# A nanobody against an I-HmuI-like endonuclease domain protein

The starting design is a nanobody of 121 residues that sits against surface loops of its target, a DNA endonuclease I-HmuI-like NUMOD-like domain-containing protein from Bacillaceae. All structures and effects described here are computed, and none has been confirmed by experiment.

Target sequence: MTRSKKVYKLFSNTDGKVALVYDFGKLNGRWFYSVKFLCSGYETKVESGNLQKGQFKDYGSPNVYRVGYSFKGAKKKYYKQYKTWSHMLERCYEPKTRYFKYYGGKGVVVCERWLRFSNFLEDIKELPNYEKYISSEKLREYSLDKDILGDGYIYSKESCMFANQKQQINVPGRVKPIYSISPSGEIMKHNSITQACEELGVHNANVYKVLNGSRKHTKGYRFERAN

Starting nanobody sequence: QVQLVESGGGLVQAGGSLRLSCAASGFTFKVWRMEWYRQAPGKEREGVASILSGGHGTRYADSVKGRFTISRDNAKNTVYLQMNSLKPEDTAVYYCNVRTYSEDGIYGSYWGQGTQVTVSA

The two are predicted to dock like this:
Amino acid sequence: MTRSKKVYKLFSNTDGKVALVYDFGKLNGRWFYSVKFLCSGYETKVESGNLQKGQFKDYGSPNVYRVGYSFKGAKKKYYKQYKTWSHMLERCYEPKTRYFKYYGGKGVVVCERWLRFSNFLEDIKELPNYEKYISSEKLREYSLDKDILGDGYIYSKESCMFANQKQQINVPGRVKPIYSISPSGEIMKHNSITQACEELGVHNANVYKVLNGSRKHTKGYRFERAN
Amino acid sequence: QVQLVESGGGLVQAGGSLRLSCAASGFTFKVWRMEWYRQAPGKEREGVASILSGGHGTRYADSVKGRFTISRDNAKNTVYLQMNSLKPEDTAVYYCNVRTYSEDGIYGSYWGQGTQVTVSA
């Protein structure tokens, strides 16, 4: 049996968000309150004990480094992706960390879509090396890189890929020689991946895919590092 | 094919203003730094202003600070140079520039054809 009461009280959660508490009832043997956050309008049901402790979240507010919108259960369900996402936001938007002066302090930003974790989850599946990132047992073997496919000042679907240390060393402008192998077996030395792309008419992202083994060739060319 | 097309140049009296535009195509405009350069007759090409992806992080040559403003509209793939308090020494051909990958994946420096700015005394 569920019994509802009209309750009109203001409660704050541990993040300082204020909610109106307006119903009281029992569901599956537990007492719940209906709450509505005043600023965001987000509504949820909160167990009585959690309400008293302030342990209820406003998922209608940007709670992650004051800019990021998560959802209930996100960190537990998508732990690796959530850590990648939250670290990105921290570097760009948390001034108190030592990383900020190298990221947000220099003007690095996150695209608007990626301020919502659900959008980030959707988009990163299309990034180069996603399968290697997600299948790796090591949390940091592949990282979200903004410097290879863009100017290094925006995190977005178009500027990012998952990269290992070798790929990050090969950022355009800081380059090591590379060898190309033509379809006929001819070997050419290029001063950089960028120069190889210019000389052979191949896409940089595809050269990285060939080098990391996720692709056999691009336009018939294979590649190996000079070092 | 990366294409940059400058417009908005012309003849203006000292103290006047001009707004240059650079329409971009053939690359992912919104993730790349855009720059304005200029070249006066008999002189080397020099950097004037730059703007990072996302429309912030601007830089200016000392000779134009406080007078010129760079901006961008990522929805229109266009970068702008607002030039105020123009001086005869600002007379030059103004060029738009990007370092990016072409549609064929070639990373390099790409230039527009330029627009002439002439500032008369």
């Amino acid at each position: 049996m569920t019994r509802s009461k009209k309750v009109y009280k203001l409660f704050s959660n541990t993040d300082g968000k204020v909610a109106l508490v307006y119903d009281f009832g029992k569901l599956n043997g537990r007492w719940f309150y209906s709450v509505k956050f005043l600023c965001s309008g987000y509504e949820t049901k909160v167990e009585s004990g959690n309400l008293q402790k302030g342990q209820f979240k406003d998922y209608g507010s940007p709670n992650v480094y004051r800019v990021g919108y998560s959802f209930k259960g996100a960190k537990k369900k998508y732990y690796k992706q959530y850590k990648t996402w939250s670290h990105m936001l921290e570097r760009c938007y948390e001034p108190k960390t030592r990383y900020f002066k190298y990221y947000g302090g220099k003007g690095v930003v996150v695209c608007e879509r990626w301020l919502r974790f659900s959008n980030f989850l959707e988009d990163i599946k299309e990034l180069p090396n996603y399968e290697k990132y997600i299948s790796s047992e090591k949390l940091r073997e592949y990282s979200l890189d903004k410097d290879i496919l863009g100017d290094g000042y925006i995190y977005s679907k178009e500027s990012c890929m998952f990269a290992n240390q070798k790929q990050q060393i090969n950022v355009p402008g800081r380059v090591k020689p590379i060898y190309s192998i033509s379809p006929s077996g001819e070997i050419m030395k290029h001063n950089s991946i960028t120069q190889a792309c210019e000389e052979l008419g191949v896409h940089n992202a595809n050269v990285y895919k060939v080098l990391n083994g996720s692709r056999k060739h691009t336009k018939g060319y294979r590649f190996e590092r000079a070092n | 094919q990366v294409q940059l097309v400058e417009s908005g140049g012309g003849l203006v009296q000292a103290g006047g203003s001009l707004r240059l535009s650079c329409a971009a195509s053939g690359f992912t405009f919104k993730v790349w730094r855009m720059e304005w350069y200029r070249q006066a007759p008999g002189k080397e090409r020099e950097g004037v202003a730059s703007i990072l992806s996302g429309g912030h992080g601007t830089r200016y040559a000392d000779s134009v600070k406080g007078r010129f403003t760079i901006s961008r509209d990522n929805a229109k793939n266009t970068v702008y140079l607002q030039m105020n308090s123009l001086k005869p020494e600002d007379t030059a051909v103004y060029y738009c520039n990007v370092r990016t990958y072409s549609e064929d994946g070639i990373y390099g420096s790409y230039w527009g054809q330029g627009t002439q700015v002439t500032v008369s005394a």

Residues are numbered sequentially along each chain, without an antibody numbering scheme.

All three binding loops of the nanobody reach the target. In CDR1, T28 and K30 lie against target E158, with which K30 forms a salt bridge. Binder V31 touches target I154, E158 and S159, and its backbone is hydrogen bonded to that of target D151. Binder W32 covers target L149, G150 and D151, while binder R33 rests on D151 and bonds to it through its own backbone.

In CDR2, L52 leans on target Y153. Binder S53 hydrogen bonds to target D151 and touches I154, and binder H56 bonds to the backbone of target G107 beside V109. In CDR3, Y101 donates a hydrogen bond to the backbone of target I148, and Y107 meets target P172.

Each variant carries one change to the nanobody and is compared with the reference, the best design up to that point. The starting design is the first reference.

## CDR2 against D151 and Y153

With S53→G, predicted binding is much weaker. In the reference, the serine bonds to target D151 through both its backbone and its hydroxyl, a natural partner for a carboxylate. Glycine removes the hydroxyl and makes the backbone more flexible, which may loosen the whole arrangement. The variant cannot be placed reliably on the target, so the serine stays.

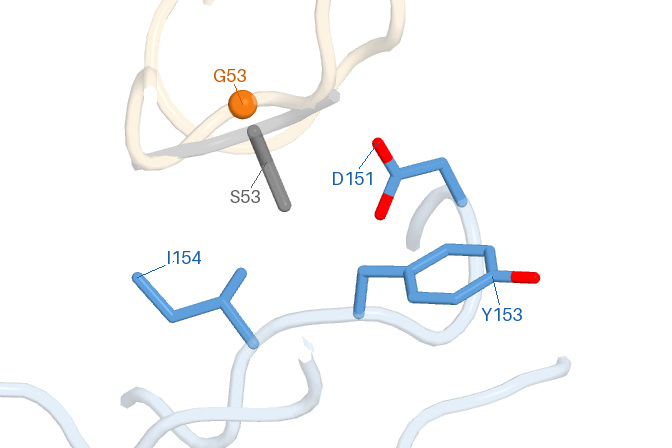
S53→G laid onto the reference pose near target D151, Y153 and I154, with the old side chain in gray, the new residue in orange and target residues in blue. Here and below, any dashes link polar atoms that lie close in one sampled model; the text follows the consensus of the predictions, so the two can differ.

The neighboring change, L52→D, is predicted to diminish binding sharply. Leucine offers a nonpolar surface to the ring of target Y153. Aspartate is shorter, and it brings a negative charge into the vicinity of target D151, so lost packing and repulsion could both contribute. No dependable binding position emerges, and the change is dropped.

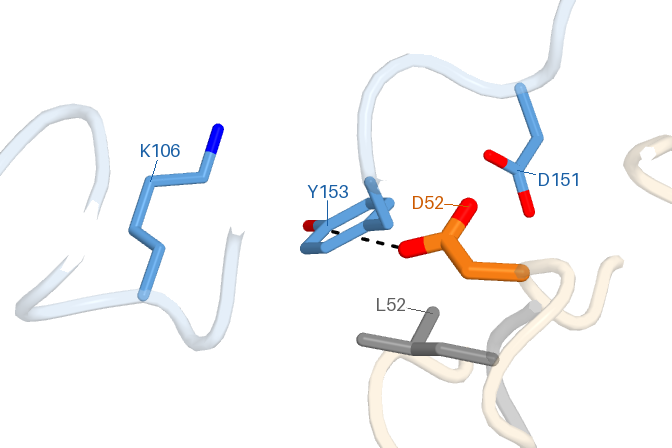
L52→D with target K106, D151 and Y153.

## CDR3 and CDR1 on the target loops

D104→T, in CDR3, leaves predicted affinity essentially unchanged. Neither the aspartate nor the threonine makes a lasting contact with the target, which probably explains why removing the charge matters so little. The nanobody settles into a different position but gains nothing from it, and the reference retains D104.

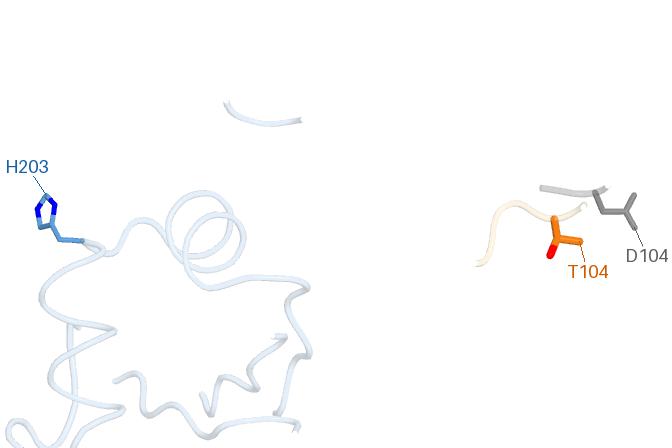
D104→T with target H203.

The CDR1 variant V31→M is predicted to bind far more weakly. Valine fits against target I154, E158 and S159 while its backbone pairs with that of D151. Methionine is also nonpolar, but it is longer and more flexible, and may be unable to fit without pushing those backbones apart. How this variant would sit is uncertain, and valine is kept.

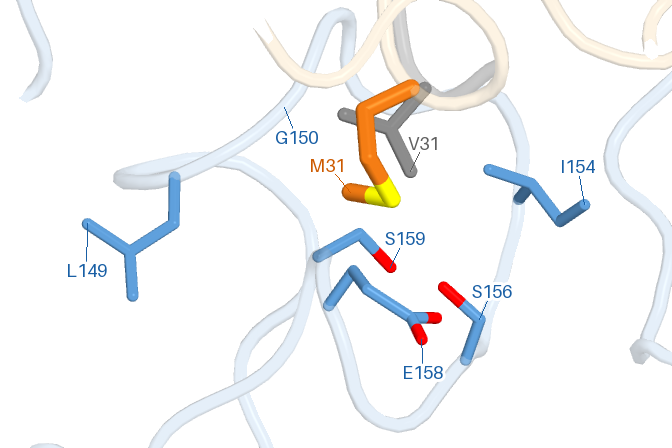
V31→M laid onto the reference pose among target L149, G150, I154, S156, E158 and S159.

With Y101→W in CDR3, predicted affinity rises. The tyrosine hydroxyl bonds to the backbone of target I148, and tryptophan preserves that link, having a donor of its own in the indole NH. Its larger ring system also reaches target L149 and P172. The gain plausibly comes from adding nonpolar contact without giving up the hydrogen bond, although the nanobody also shifts on the target, so the effect may not be purely local. This variant becomes the reference, and W101 is carried forward.

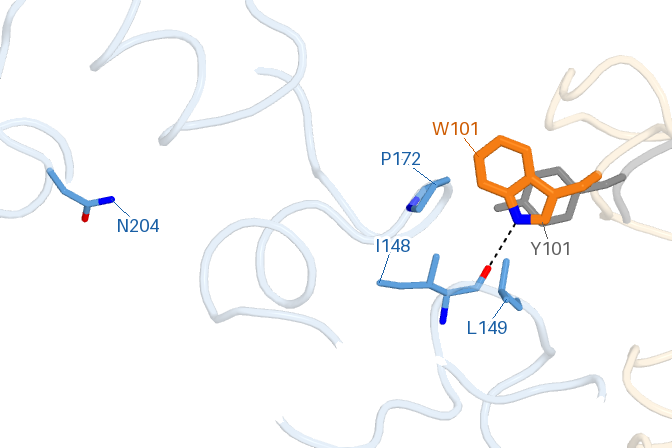
Y101→W with target I148, L149, P172 and N204.

## The rings of Y153 and P172

On the new reference, L52→K makes predicted affinity much lower. The hydrocarbon stem of lysine could in principle replace some of leucine's contact with target Y153, but it is unbranched and ends in a charge that needs water or a partner. The variant has no well-defined place on the target and is set aside. Since both signs of charge fare badly here, the loss of leucine's nonpolar shape is a likelier common cause than repulsion.

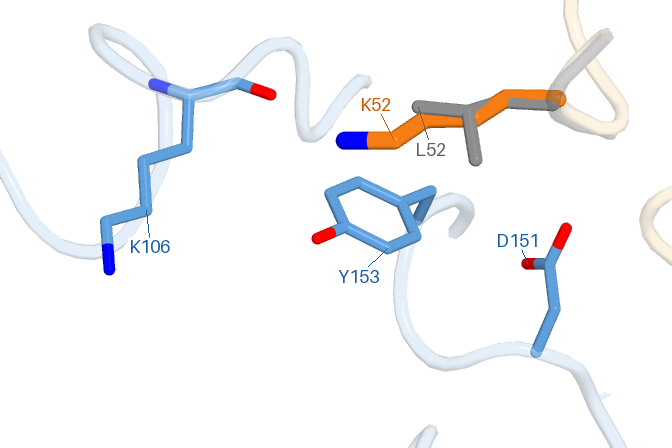
L52→K laid onto the reference pose near target K106, D151 and Y153.

For L52→Y, predicted binding is far weaker. An aromatic ring might be expected to stack with target Y153, yet the leucine contact is lost and no trustworthy arrangement replaces it. Tyrosine is long and rigid and carries a polar hydroxyl, any of which could be awkward in a space that suits leucine. The reference is unchanged.

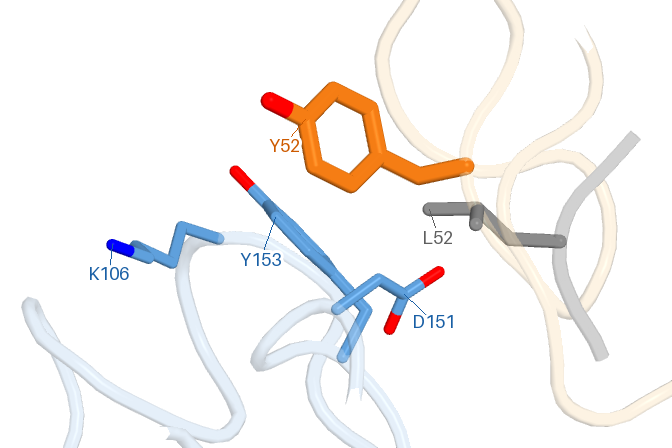
L52→Y with target K106, D151 and Y153.

Y107→F, in CDR3, keeps predicted binding at about the same level. Phenylalanine lies against target P172 as tyrosine does, a common pairing of an aromatic face with a proline ring. The only group removed is the hydroxyl, which therefore seems to contribute little. With no gain from the exchange, Y107 remains.

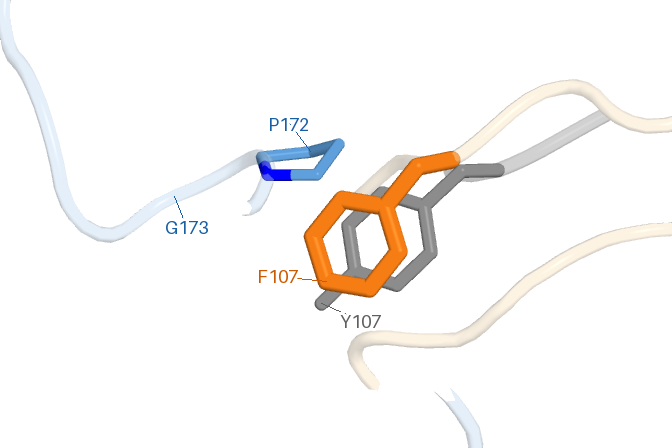
Y107→F with target P172 and G173.

## Hydrogen bonds to D151 and I148

When S53→G is made in the design carrying W101, predicted affinity falls steeply. In this reference the serine no longer touches target I154, but its backbone and hydroxyl still bond to D151. Glycine again leaves the position of the nanobody unresolved and is not adopted. The result points to the D151 bonds, more than the I154 contact, as the serine's main contribution, and the improvement in CDR3 does not make up for losing it.

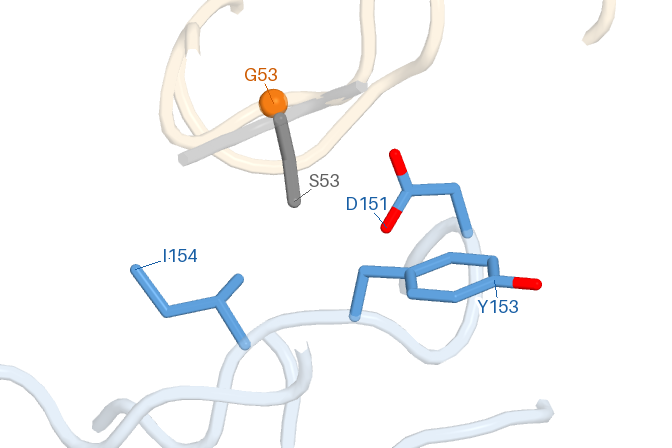
S53→G laid onto the pose of the W101 reference, near target D151, Y153 and I154.

S53→T is predicted to diminish binding greatly. Threonine has a hydroxyl that could in principle bond to target D151, but no reliable complex is obtained. Its extra methyl group branches off close to the backbone, where it may crowd the target or turn the hydroxyl away. Having the same functional group is evidently not enough, and serine is retained.

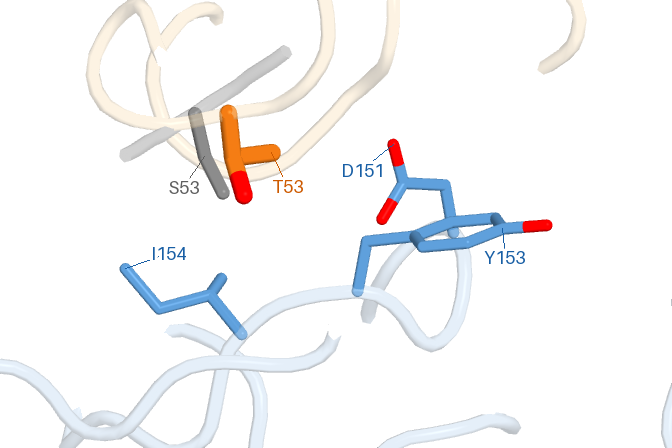
S53→T with target D151, Y153 and I154.

The variant S53→R is predicted to bind much more weakly. Arginine often pairs with aspartate, but the serine's bonds to target D151 imply a very short distance between the chains at this point. A long side chain would probably overshoot the carboxylate and have to find room among its neighbors. The variant finds no convincing seat on the target and is discarded.

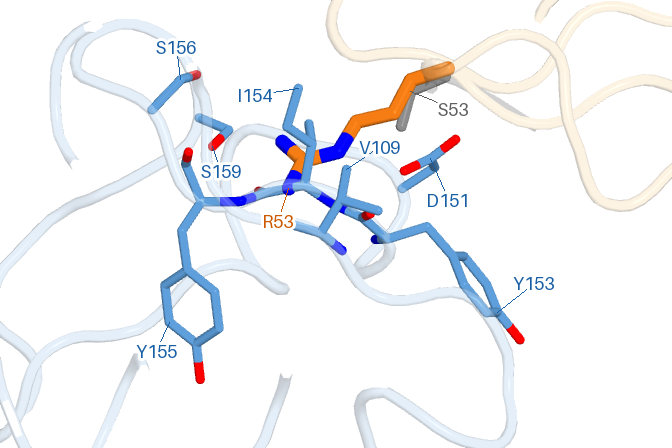
S53→R laid onto the reference pose among target V109, D151, Y153, I154, Y155, S156 and S159.

In CDR3, W101→F makes predicted binding much weaker. Phenylalanine still touches target P172, but loses both the contact with L149 and the hydrogen bond to the I148 backbone. Tyrosine and tryptophan can each donate that bond, whereas phenylalanine has no donor in its side chain. Together the three residues suggest that this position needs a donor and benefits further from a broad ring. W101 stays in the reference.

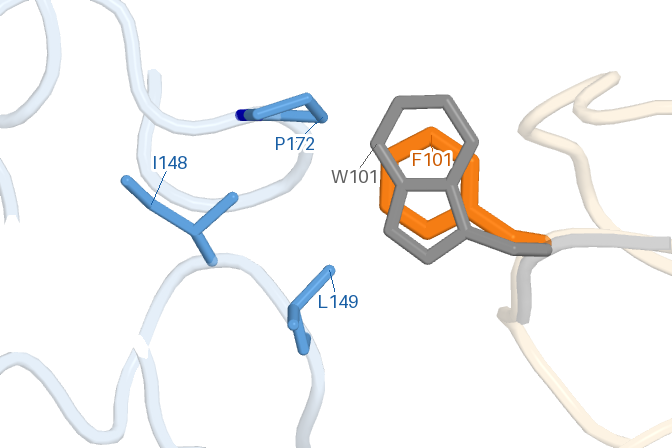
W101→F with target I148, L149 and P172.

With S53→I, predicted affinity is far lower. Isoleucine combines the branching of threonine with the loss of the hydroxyl, so it would present a bulky nonpolar group to the charged target D151. No credible binding mode is found, and the change is not kept. Glycine, threonine, arginine and isoleucine all fit the view that the site requires very small size and a hydroxyl together.

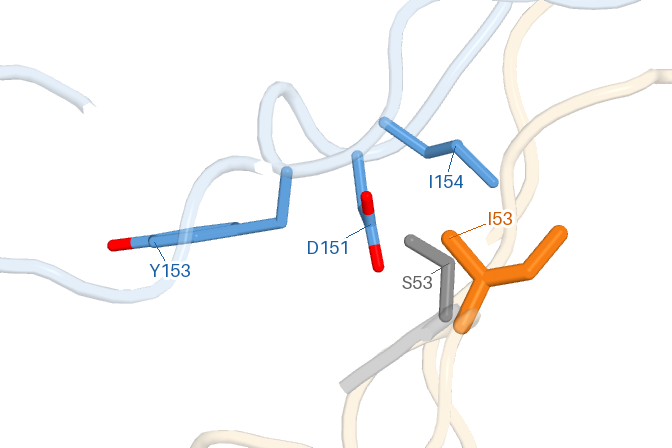
S53→I laid onto the reference pose near target D151, Y153 and I154.

## Around Y153, P172 and G107

L52→F causes a large fall in predicted affinity. Phenylalanine is nonpolar like the leucine it replaces beside target Y153, yet the placement of the nanobody becomes uncertain. The hydroxyl is thus unlikely to be the whole problem with tyrosine at this position, and the size or flatness of the ring is a better candidate. Leucine stays.

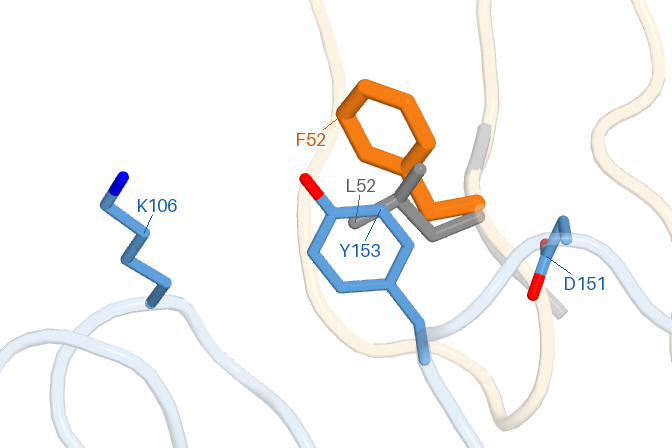
L52→F laid onto the reference pose near target K106, D151 and Y153.

The CDR3 variant Y107→V is predicted to bind far more weakly. Valine still touches target P172, so the contacts alone do not explain the loss. Because phenylalanine is tolerated here, a reasonable inference is that the aromatic ring matters, either by covering more of the proline or by supporting the shape of CDR3. The reference keeps its tyrosine.

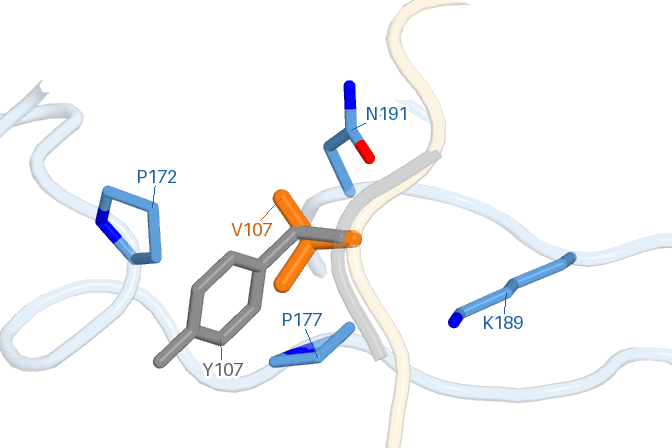
Y107→V, with the reference nanobody laid onto the variant's pose, near target P172, P177, K189 and N191.

For L52→Q, predicted binding is much weaker. Glutamine is uncharged and close to leucine in size, but it would offer a polar amide to the ring of target Y153. The variant cannot be positioned with any assurance and is left behind. Charged, polar and aromatic replacements all fare badly, which suggests that both the greasiness and the compact shape of leucine count.

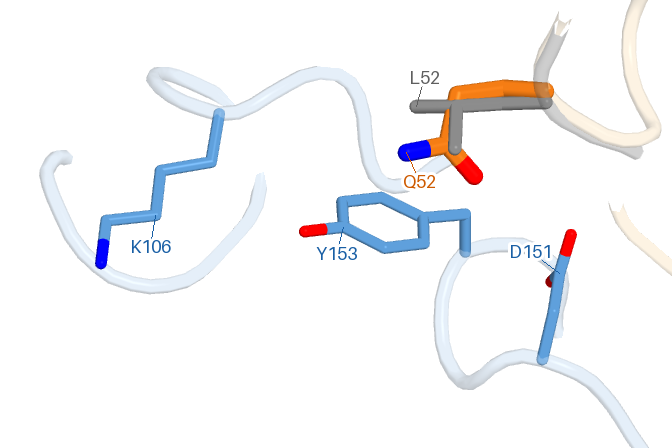
L52→Q laid onto the reference pose near target K106, D151 and Y153.

G54→N, in CDR2, is predicted to boost binding. The glycine has no persistent contact with the target, whereas asparagine hydrogen bonds to the backbone of target G107 and rests against V109. Asparagine also tolerates many of the turn conformations that glycine adopts, so it can plausibly add a side chain without distorting the loop. Binder H56, which meets these same target residues in the starting design, no longer does so in this variant, so the gain may reflect a better way of engaging the patch. The variant becomes the reference.

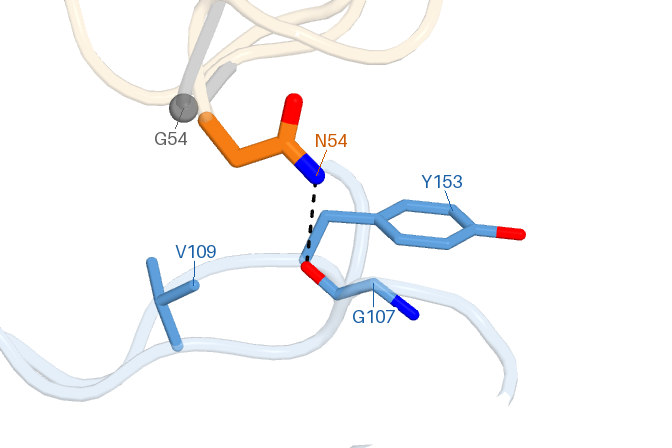
G54→N with target G107, V109 and Y153.

## The resulting complex

The best design overall carries Y101→W and G54→N. Its predicted affinity is much higher than that of the starting design, and its interface is modelled with confidence. W101 keeps its bond to the target I148 backbone and its contact with P172, although it no longer makes a steady contact with L149.

Final nanobody sequence: QVQLVESGGGLVQAGGSLRLSCAASGFTFKVWRMEWYRQAPGKEREGVASILSNGHGTRYADSVKGRFTISRDNAKNTVYLQMNSLKPEDTAVYYCNVRTWSEDGIYGSYWGQGTQVTVSA

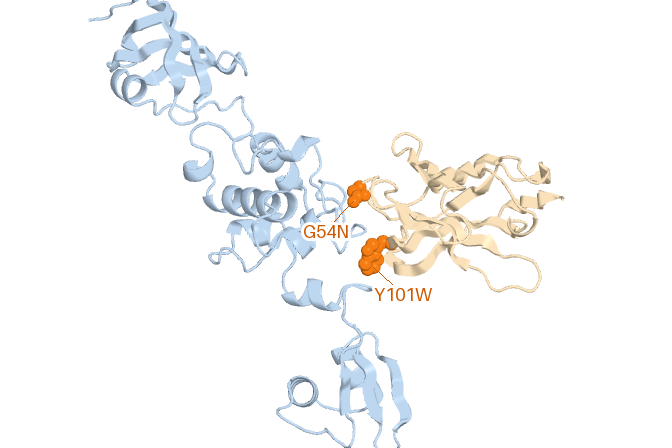
The whole final complex, with the target in pale blue, the nanobody in pale orange and the side chains that differ from the start as orange spheres.

## What this target wants from a binder

The predictions favor a close fit around target D151, which is held by the backbones of binder V31, R33 and S53 and by the S53 hydroxyl. They favor serine at binder position 53, leucine at 52 against target Y153, and compact valine at 31. Binder W32 over target L149 to D151, and T28 and K30 at target E158, persist in the final interface, but their importance is untested.

Around this center, the predictions favor a large aromatic hydrogen bond donor at binder position 101 for target I148 and P172, and an aromatic ring at 107, with or without a hydroxyl. At 54 they favor asparagine over glycine, to reach the target G107 backbone and V109. Position 104 accepts either aspartate or threonine.

The changes to avoid, according to the predictions, are glycine or added bulk at 53, charged, polar or aromatic side chains at 52, methionine at 31, a ring without a donor at 101, and a small aliphatic residue in place of the ring at 107.